The target is a phage tail assembly chaperone from Pseudomonadota.

Target sequence: MNYKSLLKPNSAPTEIPALGQKVFVRRLSSTELDDYLKAIDRETDNDKLNVLGIELFLGALVNEDGSKPKKTDLPTVAELLAVHAPGDLKEAVMDVQRNSYGTLETARKN

Starting nanobody, numbered sequentially along the chain: DVQLQESGGGLVQAGGSLRLSCAASGSINSMFAMGWWRQAPGKEREFVARIMGNGRTTLADSVKGRFTISIDSAENTLALQMNRLKPEDTAVYYCFAFQWFRYWGQGTQVTVSS

In silico complex, binder last:
């Protein structure tokens, strides 16, 4: 058995409503989530925290077949901030967080 | 949307223990993370501990082995158990909750005398 086959994660995307449309997201890797946590542990400025959250959301986007979208098909953080209300951006970021890590309700049951 | 209220601070001798609590006005179930920061007089606010939705905890190096973070879901509260306290632990301790914004409590004073 070649256990390096375990490096192929389940890439089935999750369809969620975000920012007025249906998008597809993947689960983030443990390393990606650790990098995010390290960044937020060092940051007190909510504007910078919002950018980090939107970057997390953009990094989780995949095509319907699970393939990586082209860079030119993705909006920038600045473009999203220019057109969407803070509450809608918050919900999109929270959906990616929940898809990858869950919530404190999950922690309580363990 | 979430209001946080710390309690349990006070004066304690070095080597002693305190347990801080943080009550939330809204359900903590939806939070991505909760935790504690602290600020000593004349110093920048510093990270103390975080607990995640998957139960994973992270503590600052300066408090590892002495502090424990936990959630009491029945009471809708976050707790910080602080053991073997040192004068260097003297600070205002702030509870925080995080989804996209970080929400802060007003802080509770912990003073550790030698």
């Amino acid at each position: 058995m070649n256990y390096k086959s375990l490096l192929k994660p389940n890439s089935a995307p999750t369809e969620i409503p975000a920012l007025g449309q249906k998008v597809f997201v993947r689960r983030l890797s443990s390393t990606e989530l650790d990098d995010y946590l390290k960044a937020i542990d060092r940051e007190t400025d909510n504007d910078k925290l919002n950018v980090l959250g939107i970057e997390l959301f953009l990094g989780a986007l995949v095509n319907e077949d699970g393939s990586k979208p082209k860079k030119t098909d993705l909006p920038t953080v600045a473009e999203l901030l220019a057109v969407h209300a803070p509450g809608d951006l918050k919900e999109a970021v929270m959906d990616v967080q929940r898809n990858s890590y869950g919530t404190l309700e999950t922690a309580r049951k363990n | 949307d979430v209001q946080l209220q710390e309690s349990g601070g006070g004066l304690v001798q070095a080597g002693g223990s305190l347990r801080l609590s943080c009550a939330a006005s809204g359900s903590i179930n939806s939070m991505f993370a909760m935790g504690w920061w602290r600020q000593a007089p004349g110093k920048e606010r510093e990270f103390v501990a975080r607990i995640m939705g998957n139960g994973r905890t992270t503590l600052a190096d300066s408090v590892k082995g002495r502090f424990t973070i936990s959630i009491d879901s029945a009471e809708n509260t976050l707790a910080l158990q602080m053991n073997r306290l040192k004068p260097e632990d003297t600070a205002v301790y702030y509870c925080f909750a995080f989804q996209w914004f970080r929400y802060w409590g007003q802080g509770t004073q912990v003073t550790v005398s030698s």

All structures and binding effects described here were predicted by computation, and none was measured.

## Round 1: W100V

W100V, in the binder's CDR3, was predicted to strengthen binding. The tryptophan had spread across the target's N50, I54, L89, K90 and V93, whereas valine touched only K90 and V93. Elsewhere, the binder's framework W37 reached target R42, and binder R56 lost its hydrogen bond to target Y101. The contacts alone do not explain the gain, though a compact side chain may fit more easily between these helices. V100 entered the parent sequence.

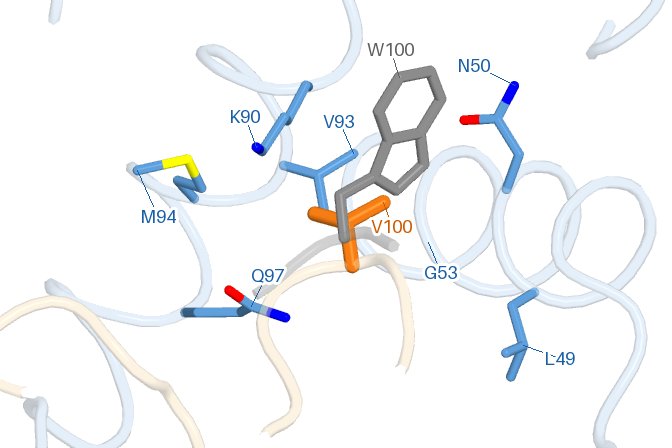
W100V near target N50, K90 and V93, with the old side chain in gray, the new one in orange and target residues in blue. Dashes in these pictures mark polar contacts in a single prediction; the text follows the consensus of the predictions, so the two can differ.

## Round 2: F32L/V100W

With F32L in CDR1 and V100W in CDR3, the modelled interface deteriorated. Binder F32 had lain against the target's L33, Y36, L37, Q97 and Y101, and leucine retained only Q97 and Y101. Tryptophan again reached target N50 and L89, while binder F101 lost touch with N50. Its return undid the previous gain at that position, but the leucine's share of the cost was not isolated. The parent sequence stayed as it was.

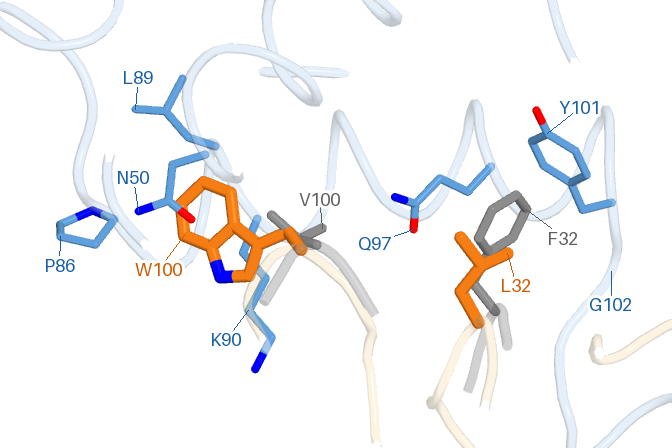
F32L/V100W beside target N50, L89, K90, Q97 and Y101.

## Round 3: N54G/T58R

The CDR2 pair N54G/T58R was predicted to stabilize the complex. N54 had only grazed target Y101, and glycine made similarly faint contact with target A107 and R108. T58 had no steady partner, but arginine formed a salt bridge with target D41, joining the binder's R50 at that carboxylate. Binder R56 lost its salt bridge to target D34. The new charge pair is a plausible source of the gain, although neither swap was tested alone. Both were carried forward.

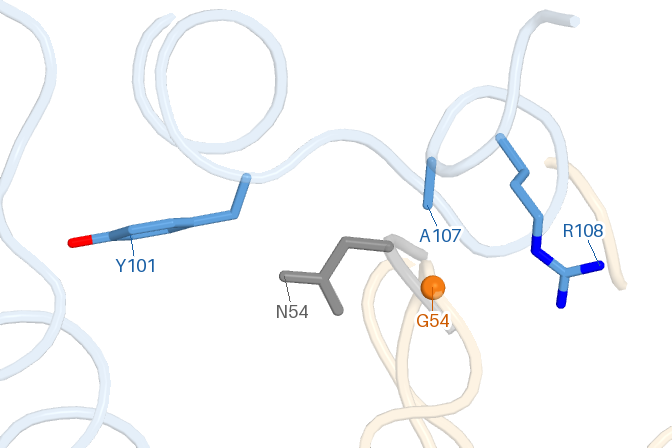
N54G with target Y101, A107 and R108.

## Round 4: F32Y/R50M

F32Y in CDR1, combined with R50M in CDR2, was predicted to be severely damaging. No reliable bound arrangement emerged, so the new contacts could not be described. Chemically, tyrosine added a hydroxyl to a ring seated among target Y36, L37, Q97 and Y101, and methionine removed the charge that had paired with target D41. Either could have contributed, and both were discarded.

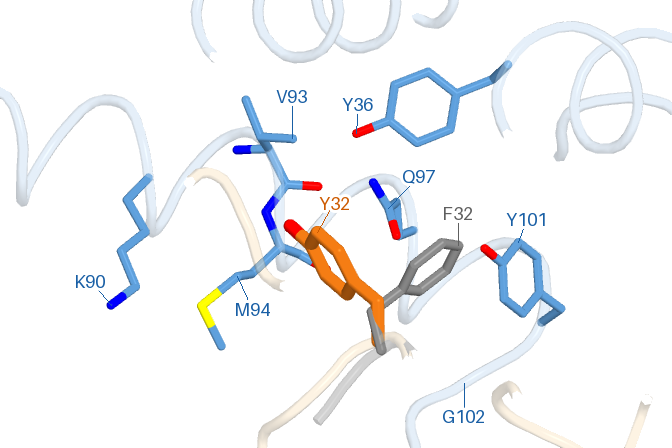
F32Y shown with target Y36, M94, Q97 and Y101.

## Round 5: F32S

On its own, F32S in CDR1 was predicted to weaken binding greatly. Serine made a hydrogen bond to target Q97 but gave up the ring's contacts with Y36, L37 and Y101. The binder's M52 also slipped off target L33, and its F101 off target K90. A small polar group apparently could not replace a large nonpolar surface on this patch, and F32 was retained.

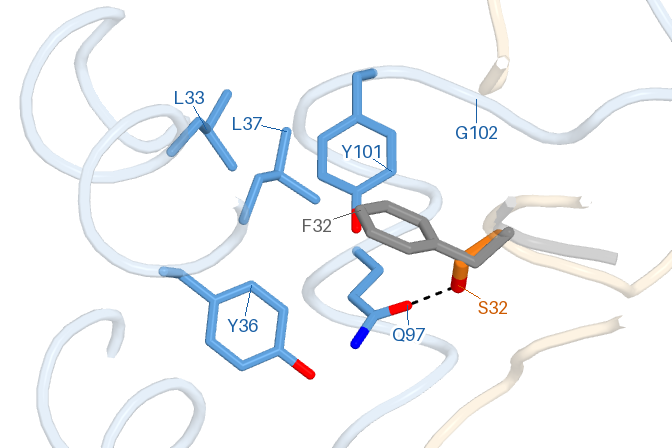
F32S among target Y36, L37, Q97 and Y101.

## Round 6: F98W

The CDR3 swap F98W was predicted to destabilize the complex. Phenylalanine had rested on target Y36, I40 and L49, while tryptophan kept Y36 and I40 and exchanged L49 for L37. Binder F32 left target Y36 and L37 for M94, and binder N29 lost its backbone bond to target E105 while gaining a hydrogen bond to R108. The broader ring may have crowded CDR1. The swap was dropped.

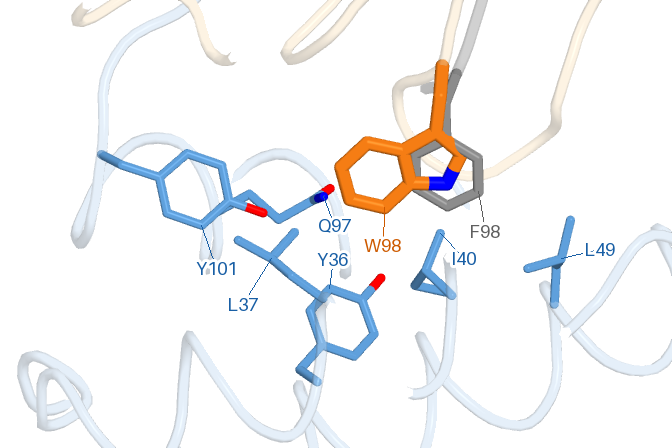
F98W against target Y36, L37, I40 and L49.

## Round 7: V100Q/F101H

A design carrying V100Q/F101H, both in CDR3, was predicted to bind far worse. Glutamine kept valine's contacts with target K90 and V93 and added a hydrogen bond to N50. Histidine touched only target N46, where phenylalanine had also covered N50 and K90. Making both side chains more polar probably cost more in nonpolar burial than the hydrogen bond returned, though their separate effects are unknown. Neither was kept.

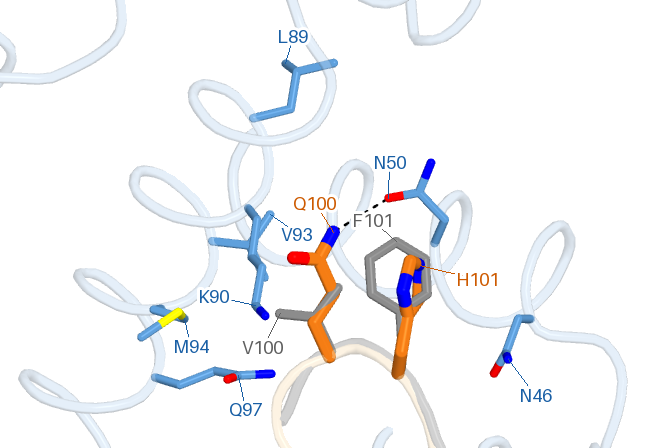
V100Q/F101H near target N46, N50, K90 and V93.

## Round 8: I28V

I28V, in CDR1, was predicted to be tolerated, with no clear gain or loss. Both side chains merely brushed target L104, so removing a methyl group presumably mattered little. A backbone hydrogen bond appeared between binder Q99 and target Q97 without evident benefit. The parent sequence kept I28.

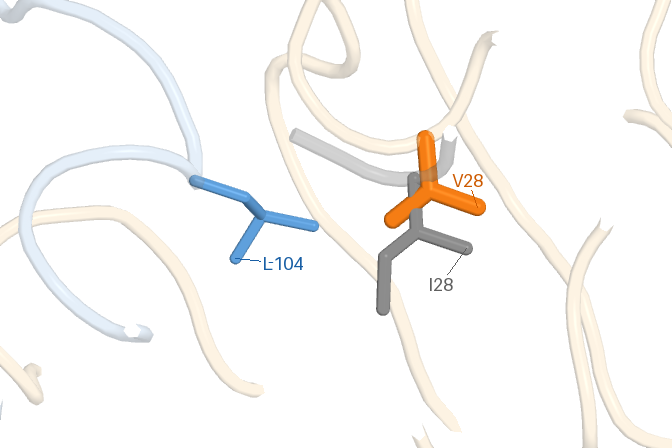
I28V next to target L104.

## Round 9: N29G

After N29G in CDR1, the modelled interface was about as good as before. Glycine preserved the backbone hydrogen bonds to target T103 and E105, although the bond to L104 and the packing against E105 disappeared. This suggests that the position worked mainly through its main chain. With nothing gained, N29 stayed.

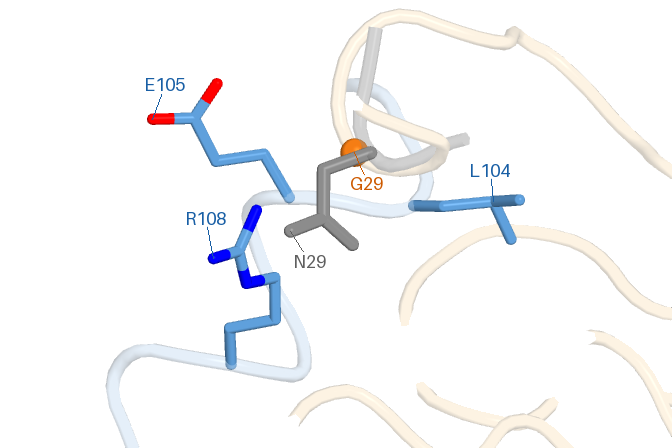
N29G alongside target L104, E105 and R108.

## Round 10: R50H/G53N

The modelled interface deteriorated sharply with R50H/G53N in CDR2. Histidine still touched target L37, but offered D41 a hydrogen bond in place of a salt bridge. Asparagine, replacing a glycine that had made only light contact, bonded to the backbone of target Y101 and leaned on T103. Histidine is shorter than arginine and usually neutral, so the lost charge pair was a likely contributor, though not an isolated one. Both swaps were set aside.

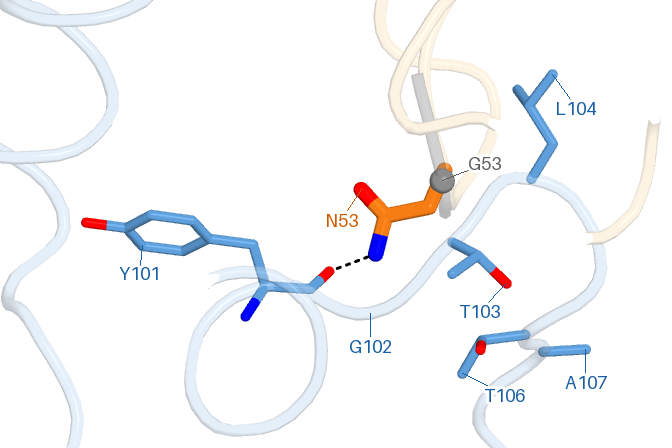
G53N with target Y101, T103, L104 and A107.

## Round 11: N29L/F32Y

Together, the CDR1 swaps N29L/F32Y were predicted to destabilize the complex markedly. Leucine kept the backbone bonds to target T103 and E105, lost the one to L104, and lay against E105 and R108. Tyrosine held on to target Y101 but lost Y36, L37 and Q97. Since position 29 had tolerated glycine, suspicion fell more on the tyrosine, whose hydroxyl may not fit this site, but leucine could not be cleared. The parent sequence was unchanged.

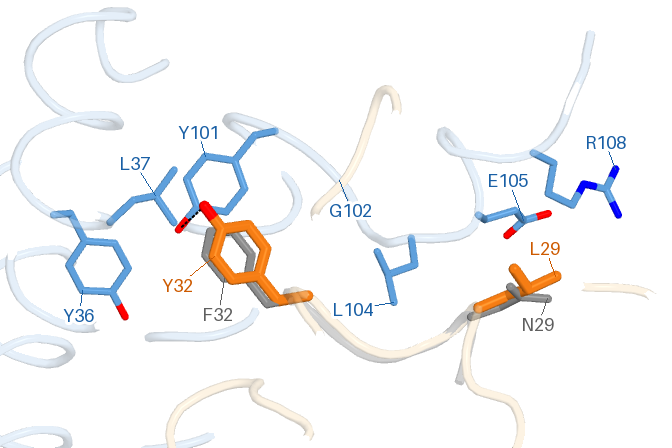
N29L/F32Y near target Y36, L37, Y101, E105 and R108.

## Round 12: R102P

R102P, in CDR3, was predicted to be highly damaging. Arginine had hydrogen-bonded to the backbone of target I40 and E43, near the end of a helix, and its own backbone had bonded to target N46. Proline simply rested against N46 and L49, and binder F101 lost contact with N46. Lacking both a backbone NH and a side-chain donor, proline could not supply those bonds, which probably explains the loss. R102 remained.

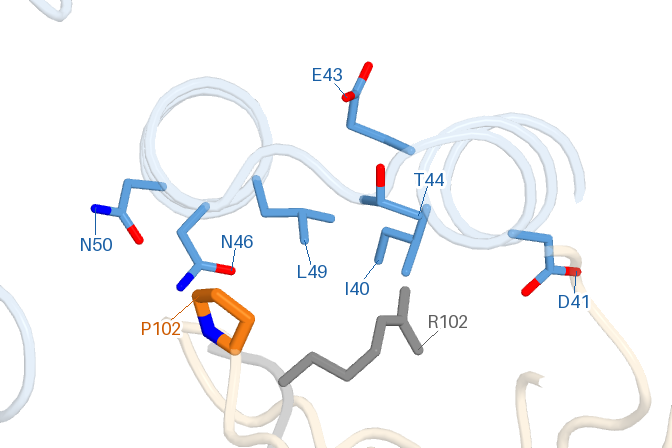
R102P beside target I40, E43, N46 and L49.

## Round 13: Q99D

The modelled interface improved with Q99D in CDR3. Glutamine had touched target M94. Aspartate kept that contact, formed a salt bridge with target K90 and made a backbone hydrogen bond to Q97. Elsewhere, binder S73 reached target R108 and binder F98 lost target Y36. Because the bond to Q97 had also appeared in rounds that brought no gain, the charge pairing is the likelier explanation. D99 joined the parent sequence.

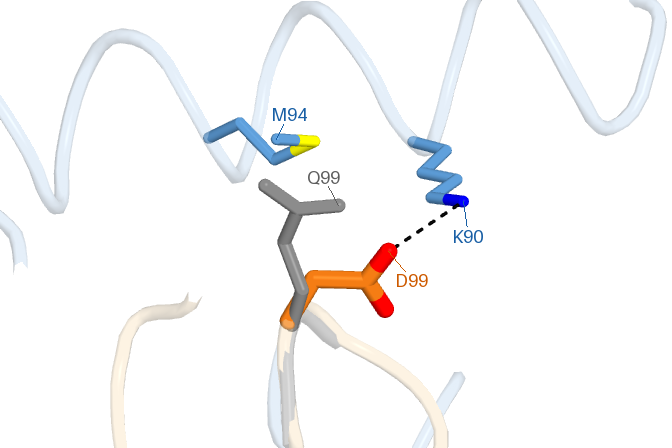
Q99D with target K90 and M94.

## Round 14: F98Y

F98Y, in CDR3, was predicted to leave binding essentially unchanged. Tyrosine kept the contacts with target I40 and L49, and also touched and hydrogen-bonded to Y36. The site thus seemed to have room for a hydroxyl, though the new bond may only have repaid the cost of stripping water from it. The swap was not adopted.

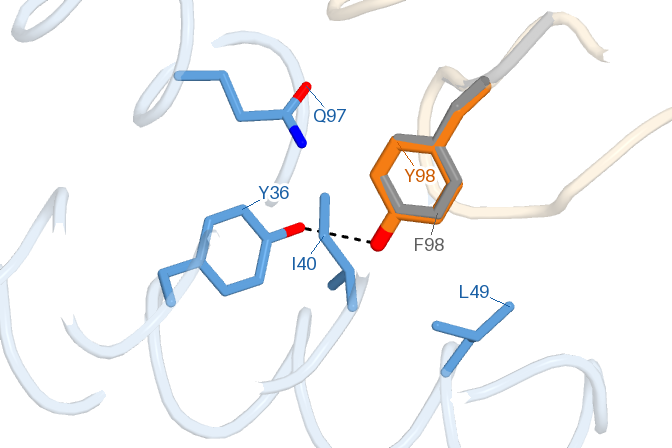
F98Y among target Y36, I40 and L49.

## Round 15: G53S

With G53S in CDR2, the design was predicted to bind about as well as the parent sequence. Glycine had skimmed the target's surface, while serine bonded to the backbone of target Y101 and touched T103. Asparagine had made these same contacts in round 10, so their neutrality here pointed further toward R50H in that round, although asparagine is bulkier. G53 was left in place.

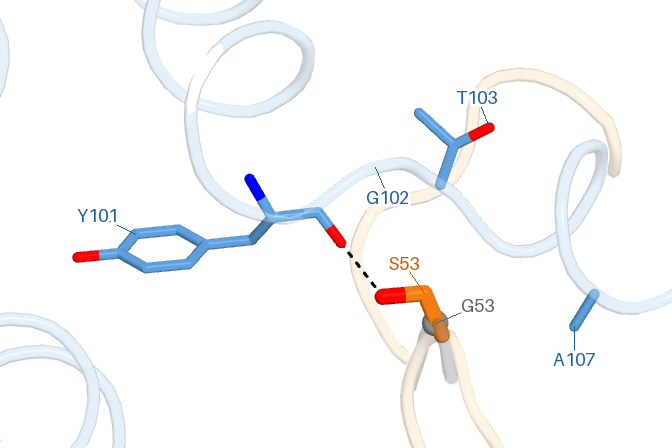
G53S next to target Y101, T103 and A107.

## Round 16: R50L

R50L, in CDR2, was predicted to weaken binding. Arginine had lain along target L37 and paired with D41, and leucine scarcely reached either. New contacts, from binder R58 to target L37 and from the binder's G54 backbone to target T106, did not compensate. This single swap supported the inference that position 50 needed a long, positive side chain, even with R58 nearby. R50 was kept.

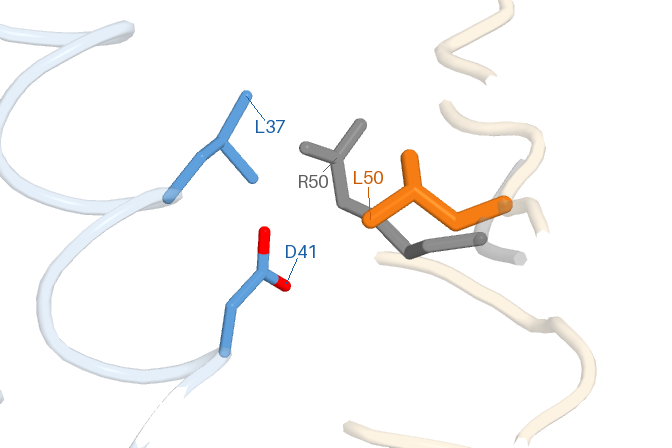
R50L facing target L37 and D41.

## Round 17: A33N

The CDR1 swap A33N was predicted to be neutral. Alanine had lightly touched target L104, and asparagine came loosely against L37 and I40 as well. Neighbouring binder F32 shifted from target Y36 and L37 toward M94, R98 and G102, perhaps trading one surface for a comparable one. The parent sequence retained A33.

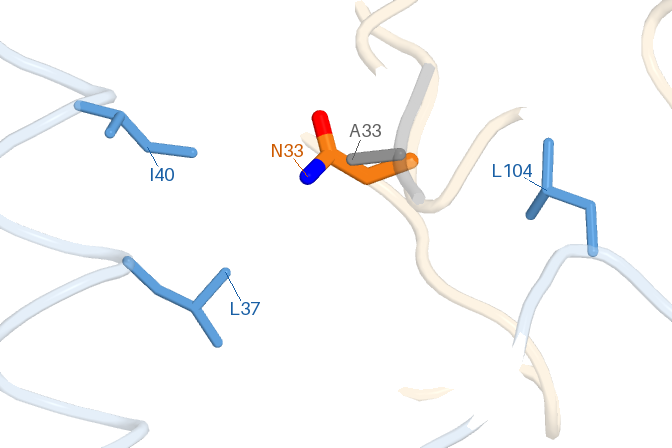
A33N near target L37, I40 and L104.

## Round 18: G55V/V100R

G55V in CDR2 and V100R in CDR3 were together predicted to weaken binding substantially. G55 had grazed target A107, and valine found no lasting partner. Arginine kept the contacts with target K90 and V93 and hydrogen-bonded to N50 and the backbone of P86. However, binder F32 lost target Y101, and binder D99 lost its backbone bond to target Q97. A positive charge beside target K90 may have been unfavorable, or valine may have strained a turn suited to glycine. Neither swap was kept.

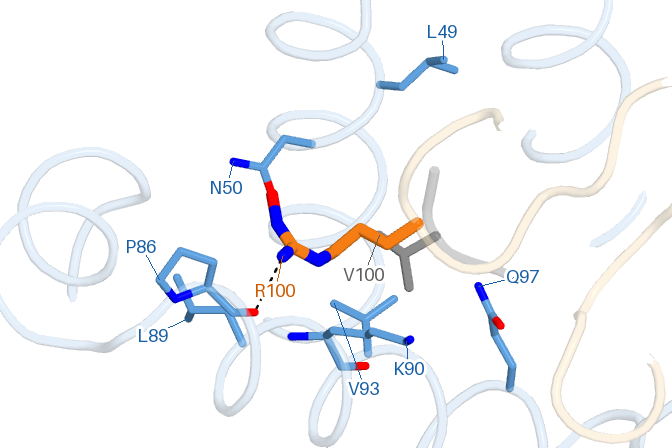
V100R with target N50, P86, K90 and V93.

## The resulting design

The best design came from round 13 and carried N54G/T58R/Q99D/V100 changes relative to the start, the last being W100V. It was predicted to bind far better than the starting nanobody, with a confidently modelled interface.

Final sequence: DVQLQESGGGLVQAGGSLRLSCAASGSINSMFAMGWWRQAPGKEREFVARIMGGGRTRLADSVKGRFTISIDSAENTLALQMNRLKPEDTAVYYCFAFDVFRYWGQGTQVTVSS

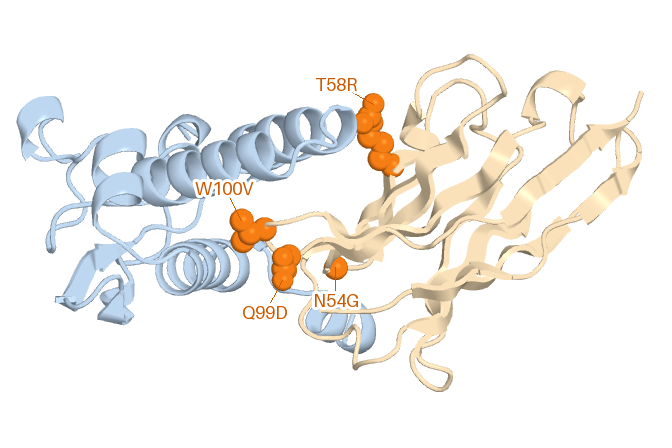
The whole final complex, with the target in pale blue, the binder in pale orange and the side chains that differ from the start as orange spheres.

## What this target wants

The predictions favored aromatic cover for the target's helices. Binder F32 sat against target Y36, L37, Q97 and Y101, and every design that replaced it fared worse, although only serine was tested alone. Binder position 98, over target I40 and L49, accepted phenylalanine or tyrosine, but tryptophan was costly. At binder position 100, compact valine was preferred to tryptophan against target K90 and V93, with binder F101 adjoining.

They also favored complementary charges: binder R50 and R58 at target D41, and binder D99 at target K90. Binder R102 supplied hydrogen bonds to the target backbone at I40 and E43, while the main chain of binder N29 and M31 held target T103 to E105. Binder positions 28, 29, 33 and 53 tolerated the single swaps tried there.

The modelled results argued against removing the ring at binder position 32, the charge at 50 or the hydrogen-bond donors at 102. Long polar residues at 100 also fared badly, though only in paired swaps. Extra hydrogen bonds repeatedly brought no predicted gain, so the predictions favored preserving the nonpolar contacts and adding opposite charges within reach of target D41 and K90.